Researcher: The target is a predicted nucleic acid-binding protein from Lachnospiraceae containing a PIN domain, and the starting design is an 84-residue minibinder.

Target sequence: MTGSKIYFDTAIFIYALELKLKAARDLFLSAMQEGTIGTSTITIMEYTTGCYKNGTKEDIDRFHKFLNDLIFEIKVIDTQTAEEAARIRAQYPYFKQMDSLQIASAKVAGADIFYTNDKQLLQYRDDNMKVLKLDTDIF

Starting binder sequence: SEEETLRRLREIAGRLMAVRAAVDRGEVTPEIVAEFLDLKRQLIEILEGRDWDDTESPAAKLLSKLLRFVKALEKEIIRQEAAQ

Co-folded model of the target and the binder:
Amino acid sequence: MTGSKIYFDTAIFIYALELKLKAARDLFLSAMQEGTIGTSTITIMEYTTGCYKNGTKEDIDRFHKFLNDLIFEIKVIDTQTAEEAARIRAQYPYFKQMDSLQIASAKVAGADIFYTNDKQLLQYRDDNMKVLKLDTDIF
Amino acid sequence: SEEETLRRLREIAGRLMAVRAAVDRGEVTPEIVAEFLDLKRQLIEILEGRDWDDTESPAAKLLSKLLRFVKALEKEIIRQEAAQ
């Protein structure tokens, strides 16, 4: 039995938790069945920034509990990840800094798949990691 | 209902304990792996049917505990399969 590793950018969490989209929740559930699910500390920063601006302390507490309860692997941005993000930005100079760190985090963590709905990031090519879009057209 | 969910979770817990006992004995057979994967699927099915904002009810807490148990057991099954 071999488990896959699947990483998600911030938008997927917003779709699942704030917008409560069935497609995003189903994606997390199927990924949990396949193996390890994860994200980077960039996601924590971006999601909780939204909570501080437009939400409550309770929203932040629920987000952290969600990450813990579904046992998300959380990739810290270390030196190796920062250097990988630099290589990615050199190859794709139009990527934003935070986006490059998100992809680099997934790559350094050994993810097989990185999910994003960002049009630019879907152009990223890596022999060992697929970048896939969440299909939100379910109506 | 909460009571029905708790009964189902307790049944799954008992079956997971039996799987762990077999894994602890080094008995990672195709049958044990299939049972493990079915129990994991059942926990995920329960999670699918729940309100994800409910983190504090007894069923939510037990589900979280069993998902963690499954993660640890899965890691051990993979480790033993790689050693074969």
């Amino acid at each position: 039995m071999t488990g896959s590793k699947i990483y998600f950018d911030t938008a997927i969490f917003i779709y699942a938790l704030e917008l409560k989209l069935k497609a995003a929740r189903d994606l997390f559930l199927s990924a949990m069945q396949e193996g390890t699910i994860g994200t980077s500390t960039i996601t924590i920063m971006e999601y909780t920034t939204g909570c501080y601006k437009n939400g409550t302390k309770e929203d932040i507490d629920r987000f952290h509990k969600f990450l813990n309860d579904l046992i998300f692997e959380i990739k810290v941005i270390d030196t190796q990840t920062a250097e990988e993000a630099a290589r990615i930005r050199a190859q794709y100079p139009y990527f934003k800094q935070m986006d490059s760190l998100q992809i680099a985090s997934a790559k350094v963590a050994g993810a097989d798949i990185f999910y994003t709905n960002d049009k630019q990031l879907l152009q990223y090519r890596d022999d060992n990691m697929k970048v896939l879009k969440l299909d939100t057209d379910i109506f | 209902s909460e009571e029905e969910t708790l009964r189902r979770l307790r049944e799954i817990a008992g079956r997971l304990m039996a799987v762990r006992a077999a894994v602890d004995r080094g008995e990672v057979t195709p049958e044990i792996v299939a049972e493990f994967l079915d129990l994991k699927r059942q926990l995920i099915e329960i999670l699918e049917g729940r309100d994800w904002d409910d983190t504090e009810s007894p069923a939510a807490k037990l589900l979280s505990k069993l998902l963690r148990f499954v993660k640890a057991l899965e890691k051990e099954i993979i480790r033993q399969e790689a050693a074969q």

What does the site look like?

Modeller: Structures and outcomes here come from a model's assessment of each interface, not from measurement. The target offers two helical stretches, one bearing L29, M32 and Q33, the other K65, F66, N68, D69 and L70, along with loop residues such as M1 and I71. The binder meets this mix of hydrophobic and polar groups with helix 2, helix 3 and the loop between them. Each trial mutates the best design so far, called the parent.

Researcher: Is the A18R/I44V variant predicted to bind worse than the starting design?

Modeller: Yes, far worse. On binder helix 2, I44 lies against target L29, M32 and Q33, while valine, one carbon smaller, keeps only L29. Position 18, on helix 1, has no stable contact before or after. Thinner packing may contribute, but the trial doesn't separate the mutations.

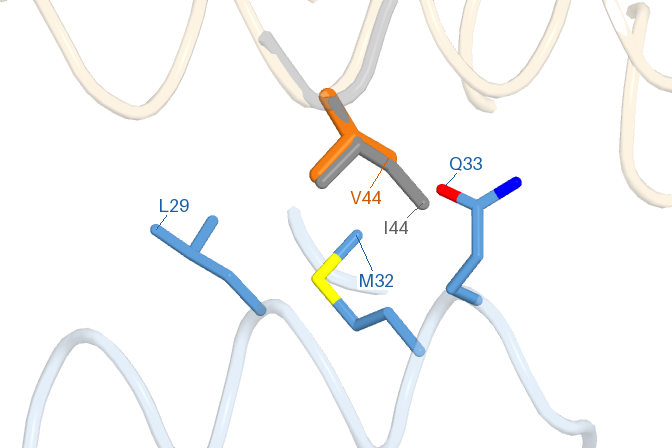
I44V beside target L29, M32 and Q33, with the old side chain gray, the new one orange and target residues blue. The close-ups each come from a single predicted structure, whose polar contacts are dashed; only those that persist from model to model count as bonds in the text.

Researcher: After I44Y/I77W, does predicted binding go down?

Modeller: Yes, sharply. Tyrosine at 44 keeps target M32 and Q33 but loses L29, and tryptophan at 77, on helix 3, touches target M1 as isoleucine did. Binder W52 and K71 gain contacts, but V33 and L37 leave target M1, and binder K40 loses its hydrogen bond to the target's M32 backbone. The bulky rings may shift how the helices sit.

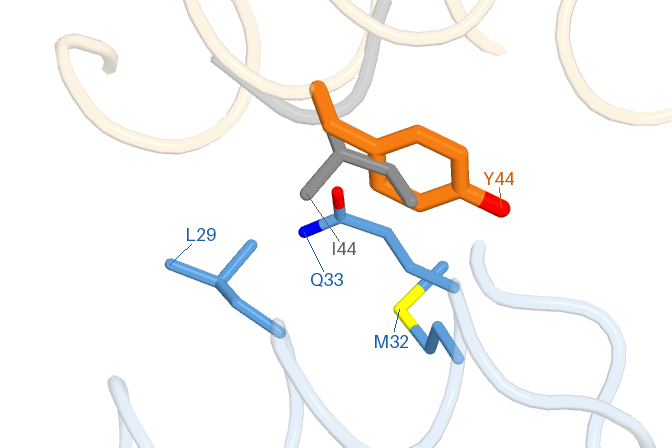
I44Y with target L29, M32 and Q33.

Researcher: Where does L47M/E81D land relative to the parent?

Modeller: Far below it in predicted binding. Methionine at 47, on helix 2, keeps leucine's contacts with target L29 and L70 but loses M32. The shorter aspartate at 81, on helix 3, still hydrogen-bonds to the target's M1 backbone but no longer rests against that residue. Binder S64 and L67 also lose packing, suggesting a generally looser fit.

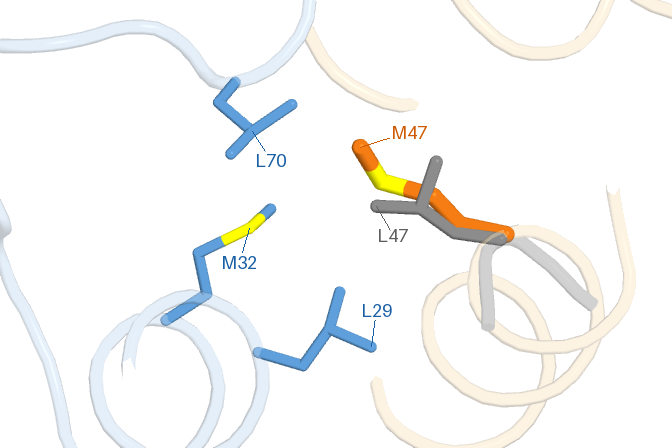
L47M with target L29, M32 and L70.

Researcher: Is W52Y/S64K expected to bind worse than the parent?

Modeller: Yes, much worse. In the parent, loop residue W52 lies against target R25, L29 and F66, and S64 on helix 3 hydrogen-bonds to target D69. The variant can't be placed reliably, so its contacts are unknown. A smaller ring might cover that patch poorly, or lysine might crowd serine's space.

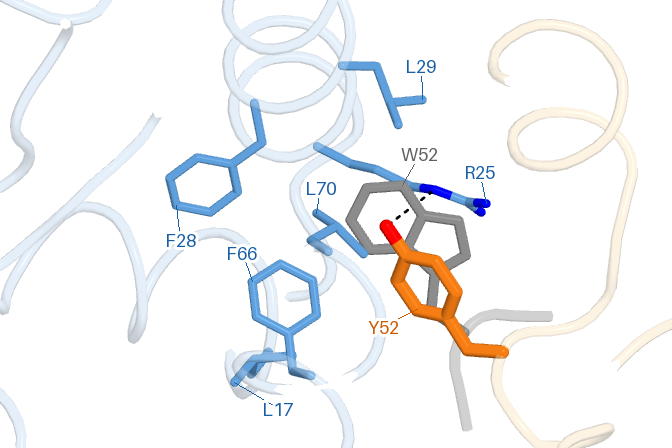
W52Y with nearby target residues, including R25, L29 and F66.

Researcher: With R41K/L67G, does modelled binding fall?

Modeller: Yes, steeply. Binder R41, on helix 2, only grazes target Q33, while L67, on helix 3, meets target M32. No dependable arrangement emerges for the variant. Lysine preserves the charge, whereas glycine removes a hydrophobic side chain and tends to destabilize helices, making it the likelier cause.

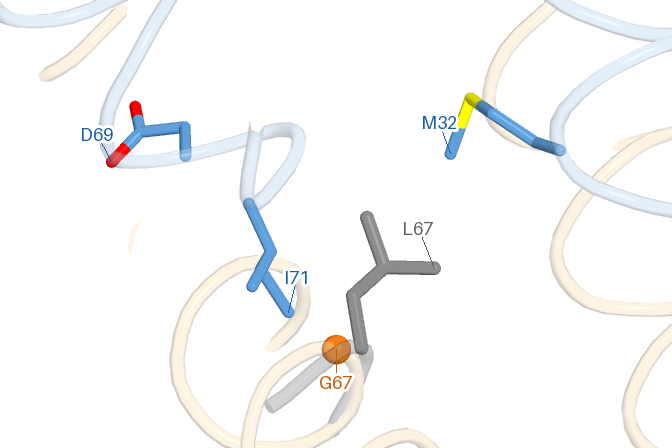
L67G overlaid on the parent's pose, with target M32, D69 and I71.

Researcher: Where do the predictions put E74R/E81D?

Modeller: Far below the parent. Both mutations are on helix 3. Position 74 still touches target M1 despite its reversed charge, but D81 loses glutamate's packing and backbone hydrogen bond there. Both trials with E81D weaken its hold on M1, so reach may matter, though neither isolates it.

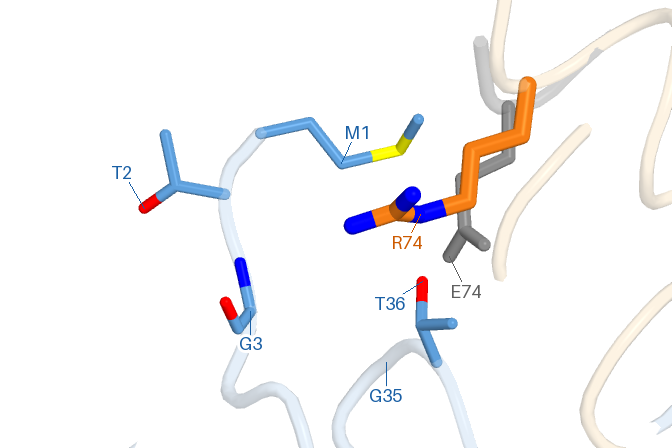
E74R with target M1, T2, G3, G35 and T36.

Researcher: Is K40Q/I44V a weaker predicted binder than the parent?

Modeller: Yes, by a wide margin. On the parent's helix 2, K40 donates hydrogen bonds to the backbone of target M32 and Q33, and I44 packs a turn away. The variant's placement is uncertain. Glutamine is shorter than lysine and uncharged, so it may hold those carbonyls less well.

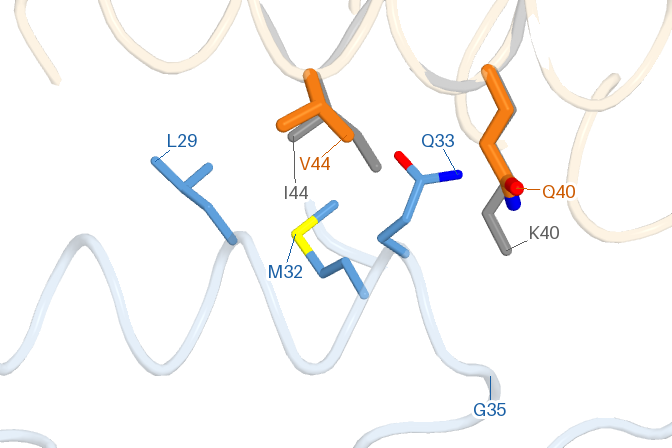
K40Q/I44V overlaid on the parent's pose, with target L29, M32, Q33 and G35.

Researcher: Does computed binding drop after R41L/T55Y?

Modeller: Yes, a long way. The parent's R41 brushes target Q33, and its loop residue T55 rests against target K65. Both become more hydrophobic, which may suit these polar neighbours poorly, but there is no trustworthy model of the new complex to explain the loss.

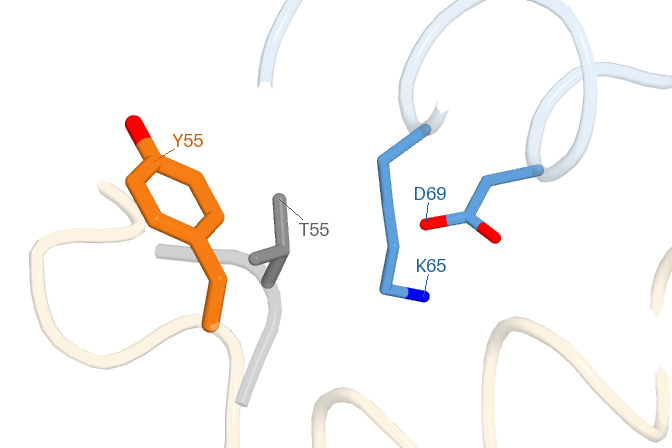
T55Y overlaid on the parent's pose, with target K65 and D69.

Researcher: Where does I44V/T55D stand against the parent?

Modeller: Above it in predicted binding, so both mutations are carried forward. This time V44 retains target L29, M32 and Q33. D55 lies against target K65 as threonine did, and its negative charge may complement the lysine, although no salt bridge appears.

Nearby, binder K40 trades target Q33 for a hydrogen bond to the G35 backbone. Binder R41 settles against target Q33 and binder L67 against target D69, while binder L47 loses target M32. Since I44V also appears in variants that fare badly, T55D is the more plausible contributor, but that is an inference.

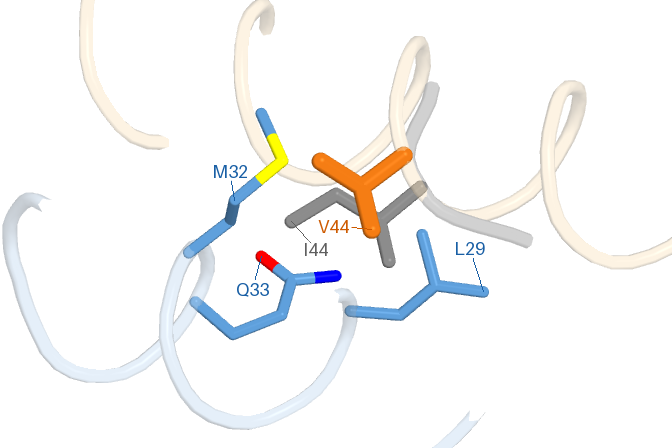
I44V with target L29, M32 and Q33.

Researcher: Is L37G/L67E predicted to bind worse than this new parent?

Modeller: Yes, far worse. Binder L37, on helix 2, touches target M1, and binder L67 lies against target D69. The variant has no reliable placement. Glycine would remove packing at M1, and glutamate would bring a negative charge beside D69, so either could be costly.

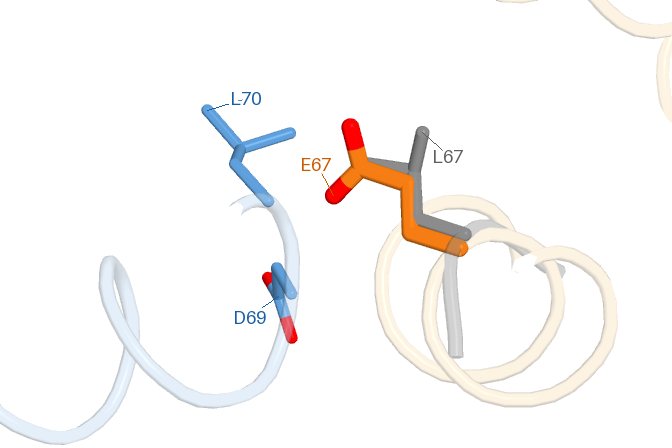
L67E overlaid on the parent's pose, with target D69 and L70.

Researcher: After L47G/R68N, does expected binding decline?

Modeller: Yes, greatly. The parent's L47 contacts target L29 and L70, and its R68, on helix 3, forms a salt bridge with target D69. The new contacts are uncertain, but glycine cannot fill leucine's space, and neutral asparagine cannot supply that charge pairing.

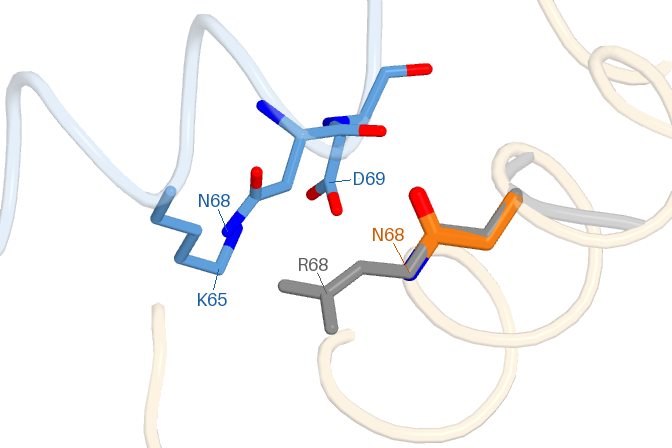
R68N overlaid on the parent's pose, with target K65, N68 and D69.

Researcher: How does V44L/W52I rank beside the parent?

Modeller: Its predicted binding is far lower. Binder V44 and W52 both meet target L29, with the tryptophan also reaching R25 and F66. Leucine changes the branching at 44, and isoleucine lacks the broad, flat ring. The variant can't be positioned with confidence, but hydrophobicity alone seems insufficient here.

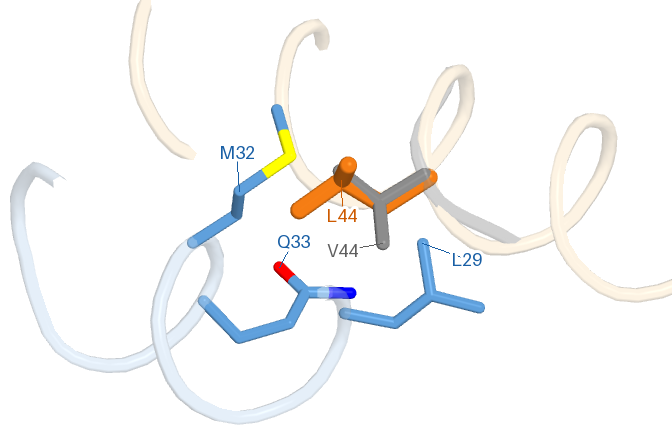
V44L overlaid on the parent's pose, with target L29, M32 and Q33.

Researcher: Is modelled binding worse for R41M/R68Y?

Modeller: Yes, much worse. In the parent, R41 touches target Q33 and hydrogen-bonds to it through its own backbone, while R68 pairs with target D69. Both positive charges disappear. Losing the salt bridge could matter, though the variant's geometry is too uncertain to tell.

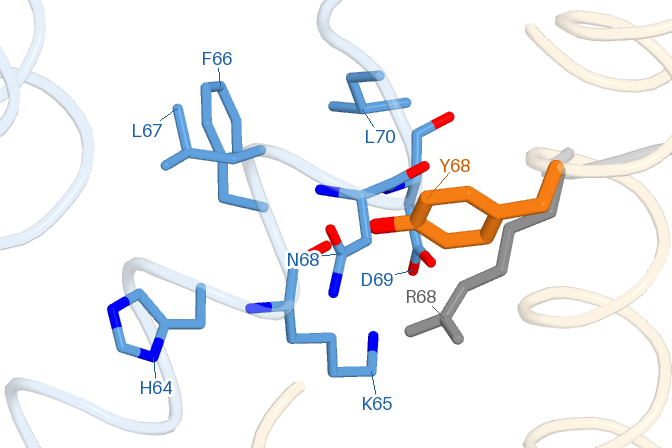
R68Y overlaid on the parent's pose, with target residues including K65, N68 and D69.

Researcher: Does predicted binding go down with E3Q/V70R?

Modeller: No, it goes up, and this variant becomes the parent. Position 3, on helix 1, makes no lasting contact in either form. Neither does V70 on helix 3, but the longer arginine reaches the backbone of target D69 and donates a hydrogen bond. Binder K71 also gains packing against target I71. That points toward V70R, although E3Q could contribute indirectly.

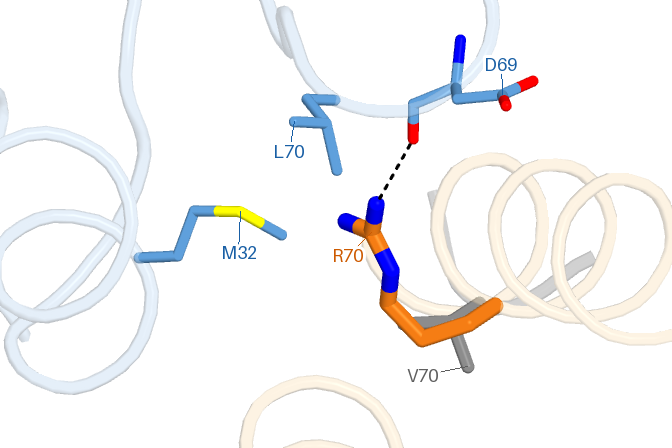
V70R with target M32, D69 and L70.

Researcher: Where does E48A/I77P land relative to that parent?

Modeller: Below it in the predictions. Alanine at 48, on helix 2, removes a negative charge near target D26 but keeps only a glancing contact with target L29. Proline at 77 loses target M1, as do binder V33, F36 and L37. It probably disturbs helix 3, which could mask any benefit from relieving the repulsion.

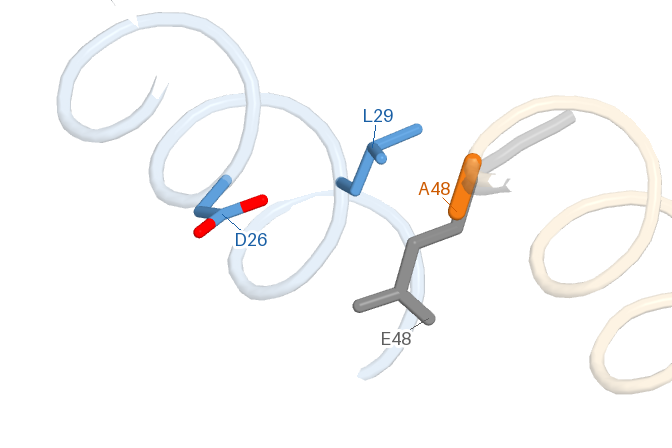
E48A with target D26 and L29.

Researcher: Is A18R/L66V expected to bind worse than the parent?

Modeller: No, they're comparable, and the parent stays. Neither position 18 nor 66, on helix 3, steadily touches the target before or after. Changes elsewhere may offset each other: binder D55 gains a salt bridge with target R62, for example, while binder R41 loses its hydrogen bond to target Q33.

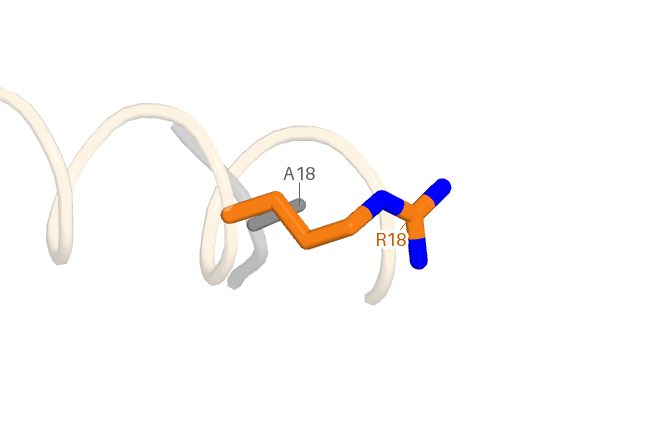
A18R, with no target residue near enough to draw.

Researcher: After R68Y/K71R, does computed binding decrease?

Modeller: Yes, it does. Tyrosine at 68 still touches target N68 but loses the packing and salt bridge with D69. Arginine at 71, on helix 3, preserves lysine's hydrogen bonds to the backbone of target L67, N68 and I71, while some packing shifts from I71 to N68. The binder's own L67 also loses target L70. The missing charge at 68 is a plausible cause.

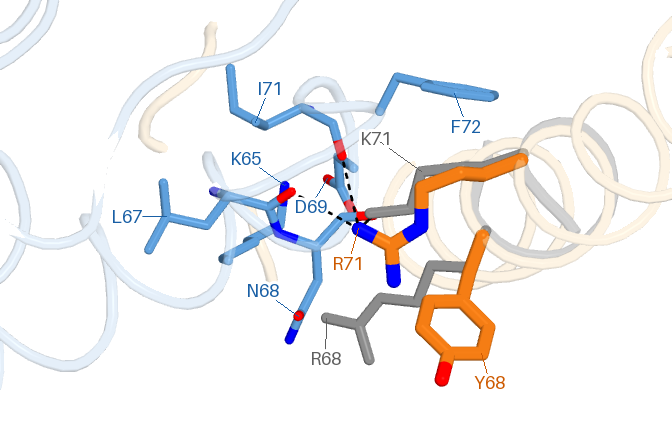
R68Y/K71R with target K65, L67, N68, D69, I71 and F72.

Researcher: Where does R68G/K75I come out against the parent?

Modeller: Far below it in predicted binding. Binder K75, on helix 3, rests against target F72 and hydrogen-bonds to its backbone. Isoleucine's side chain cannot make that bond, and glycine at 68 cannot pair with target D69. These explanations are tentative because the variant finds no convincing placement.

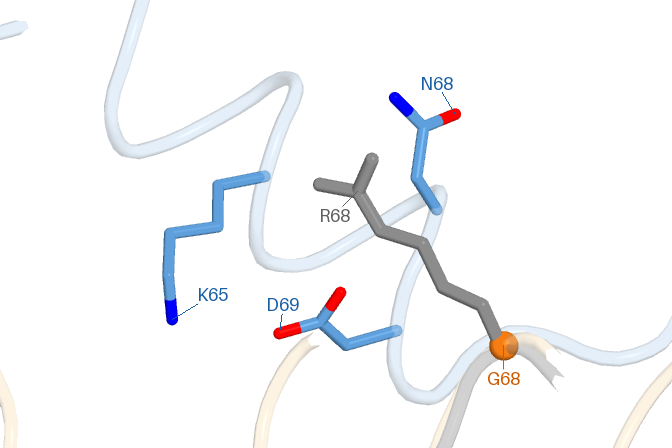
R68G overlaid on the parent's pose, with target K65, N68 and D69.

Researcher: Is A18R/V44I predicted to bind worse than the parent?

Modeller: No, they're about level, so the parent is kept. Isoleucine touches target L29, M32 and Q33 just as valine does, though binder R41 loses its backbone hydrogen bond to Q33. Either residue seems acceptable at 44 in this background, as does A18R, leaving the large predicted loss for A18R/I44V without a clear explanation.

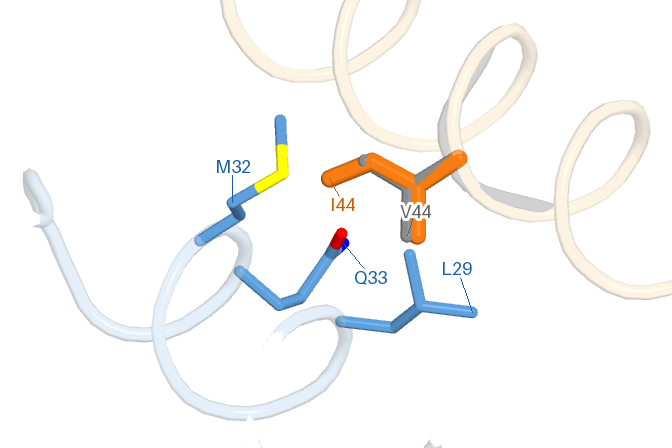
V44I with target L29, M32 and Q33.

Researcher: Which design is best overall?

Modeller: The one carrying E3Q/I44V/T55D/V70R, which is predicted to bind far better than the start and has a confidently modelled interface.

Final binder sequence: SEQETLRRLREIAGRLMAVRAAVDRGEVTPEIVAEFLDLKRQLVEILEGRDWDDDESPAAKLLSKLLRFRKALEKEIIRQEAAQ

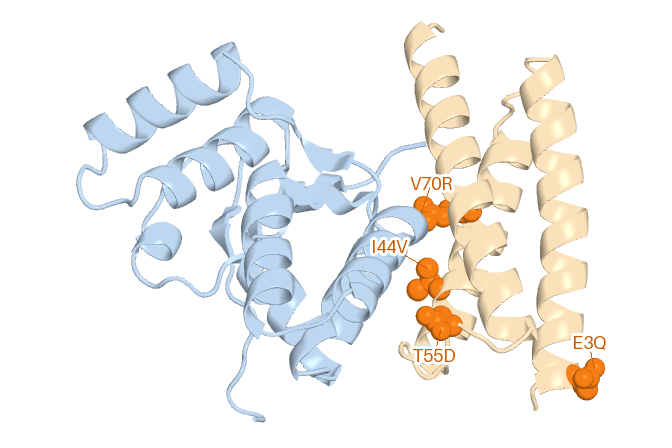
The final complex, with the target pale blue, the binder pale orange and the side chains changed by E3Q/I44V/T55D/V70R as orange spheres.

Researcher: What does this target want from a binder?

Modeller: The predictions favor a closely fitted hydrophobic centre around target L29, M32, F66 and L70. The binder supplies valine or isoleucine at 44, leucines at 47 and 67, and tryptophan at 52. Its V33, F36, L37, I77 and I78 gather around target M1, with glutamate at 81 reaching that residue's backbone.

Around the centre, they favor long, positive side chains. Binder K40, R70, K71 and K75 hydrogen-bond to the target's backbone, and binder R68 pairs with target D69, which also accepts a hydrogen bond from the binder's small S64. In the binder loop they favor acids, with D53 pairing with target K20 and R62, and D55 lying beside target K65.

Because the mutations come in pairs, individual preferences remain inferences. With that limit, the predictions argue against glycine or proline at helical contact positions, tyrosine or leucine at 44, smaller residues at 52 or 81, an acid at 67, and removing the positive charge at 40, 68 or 75.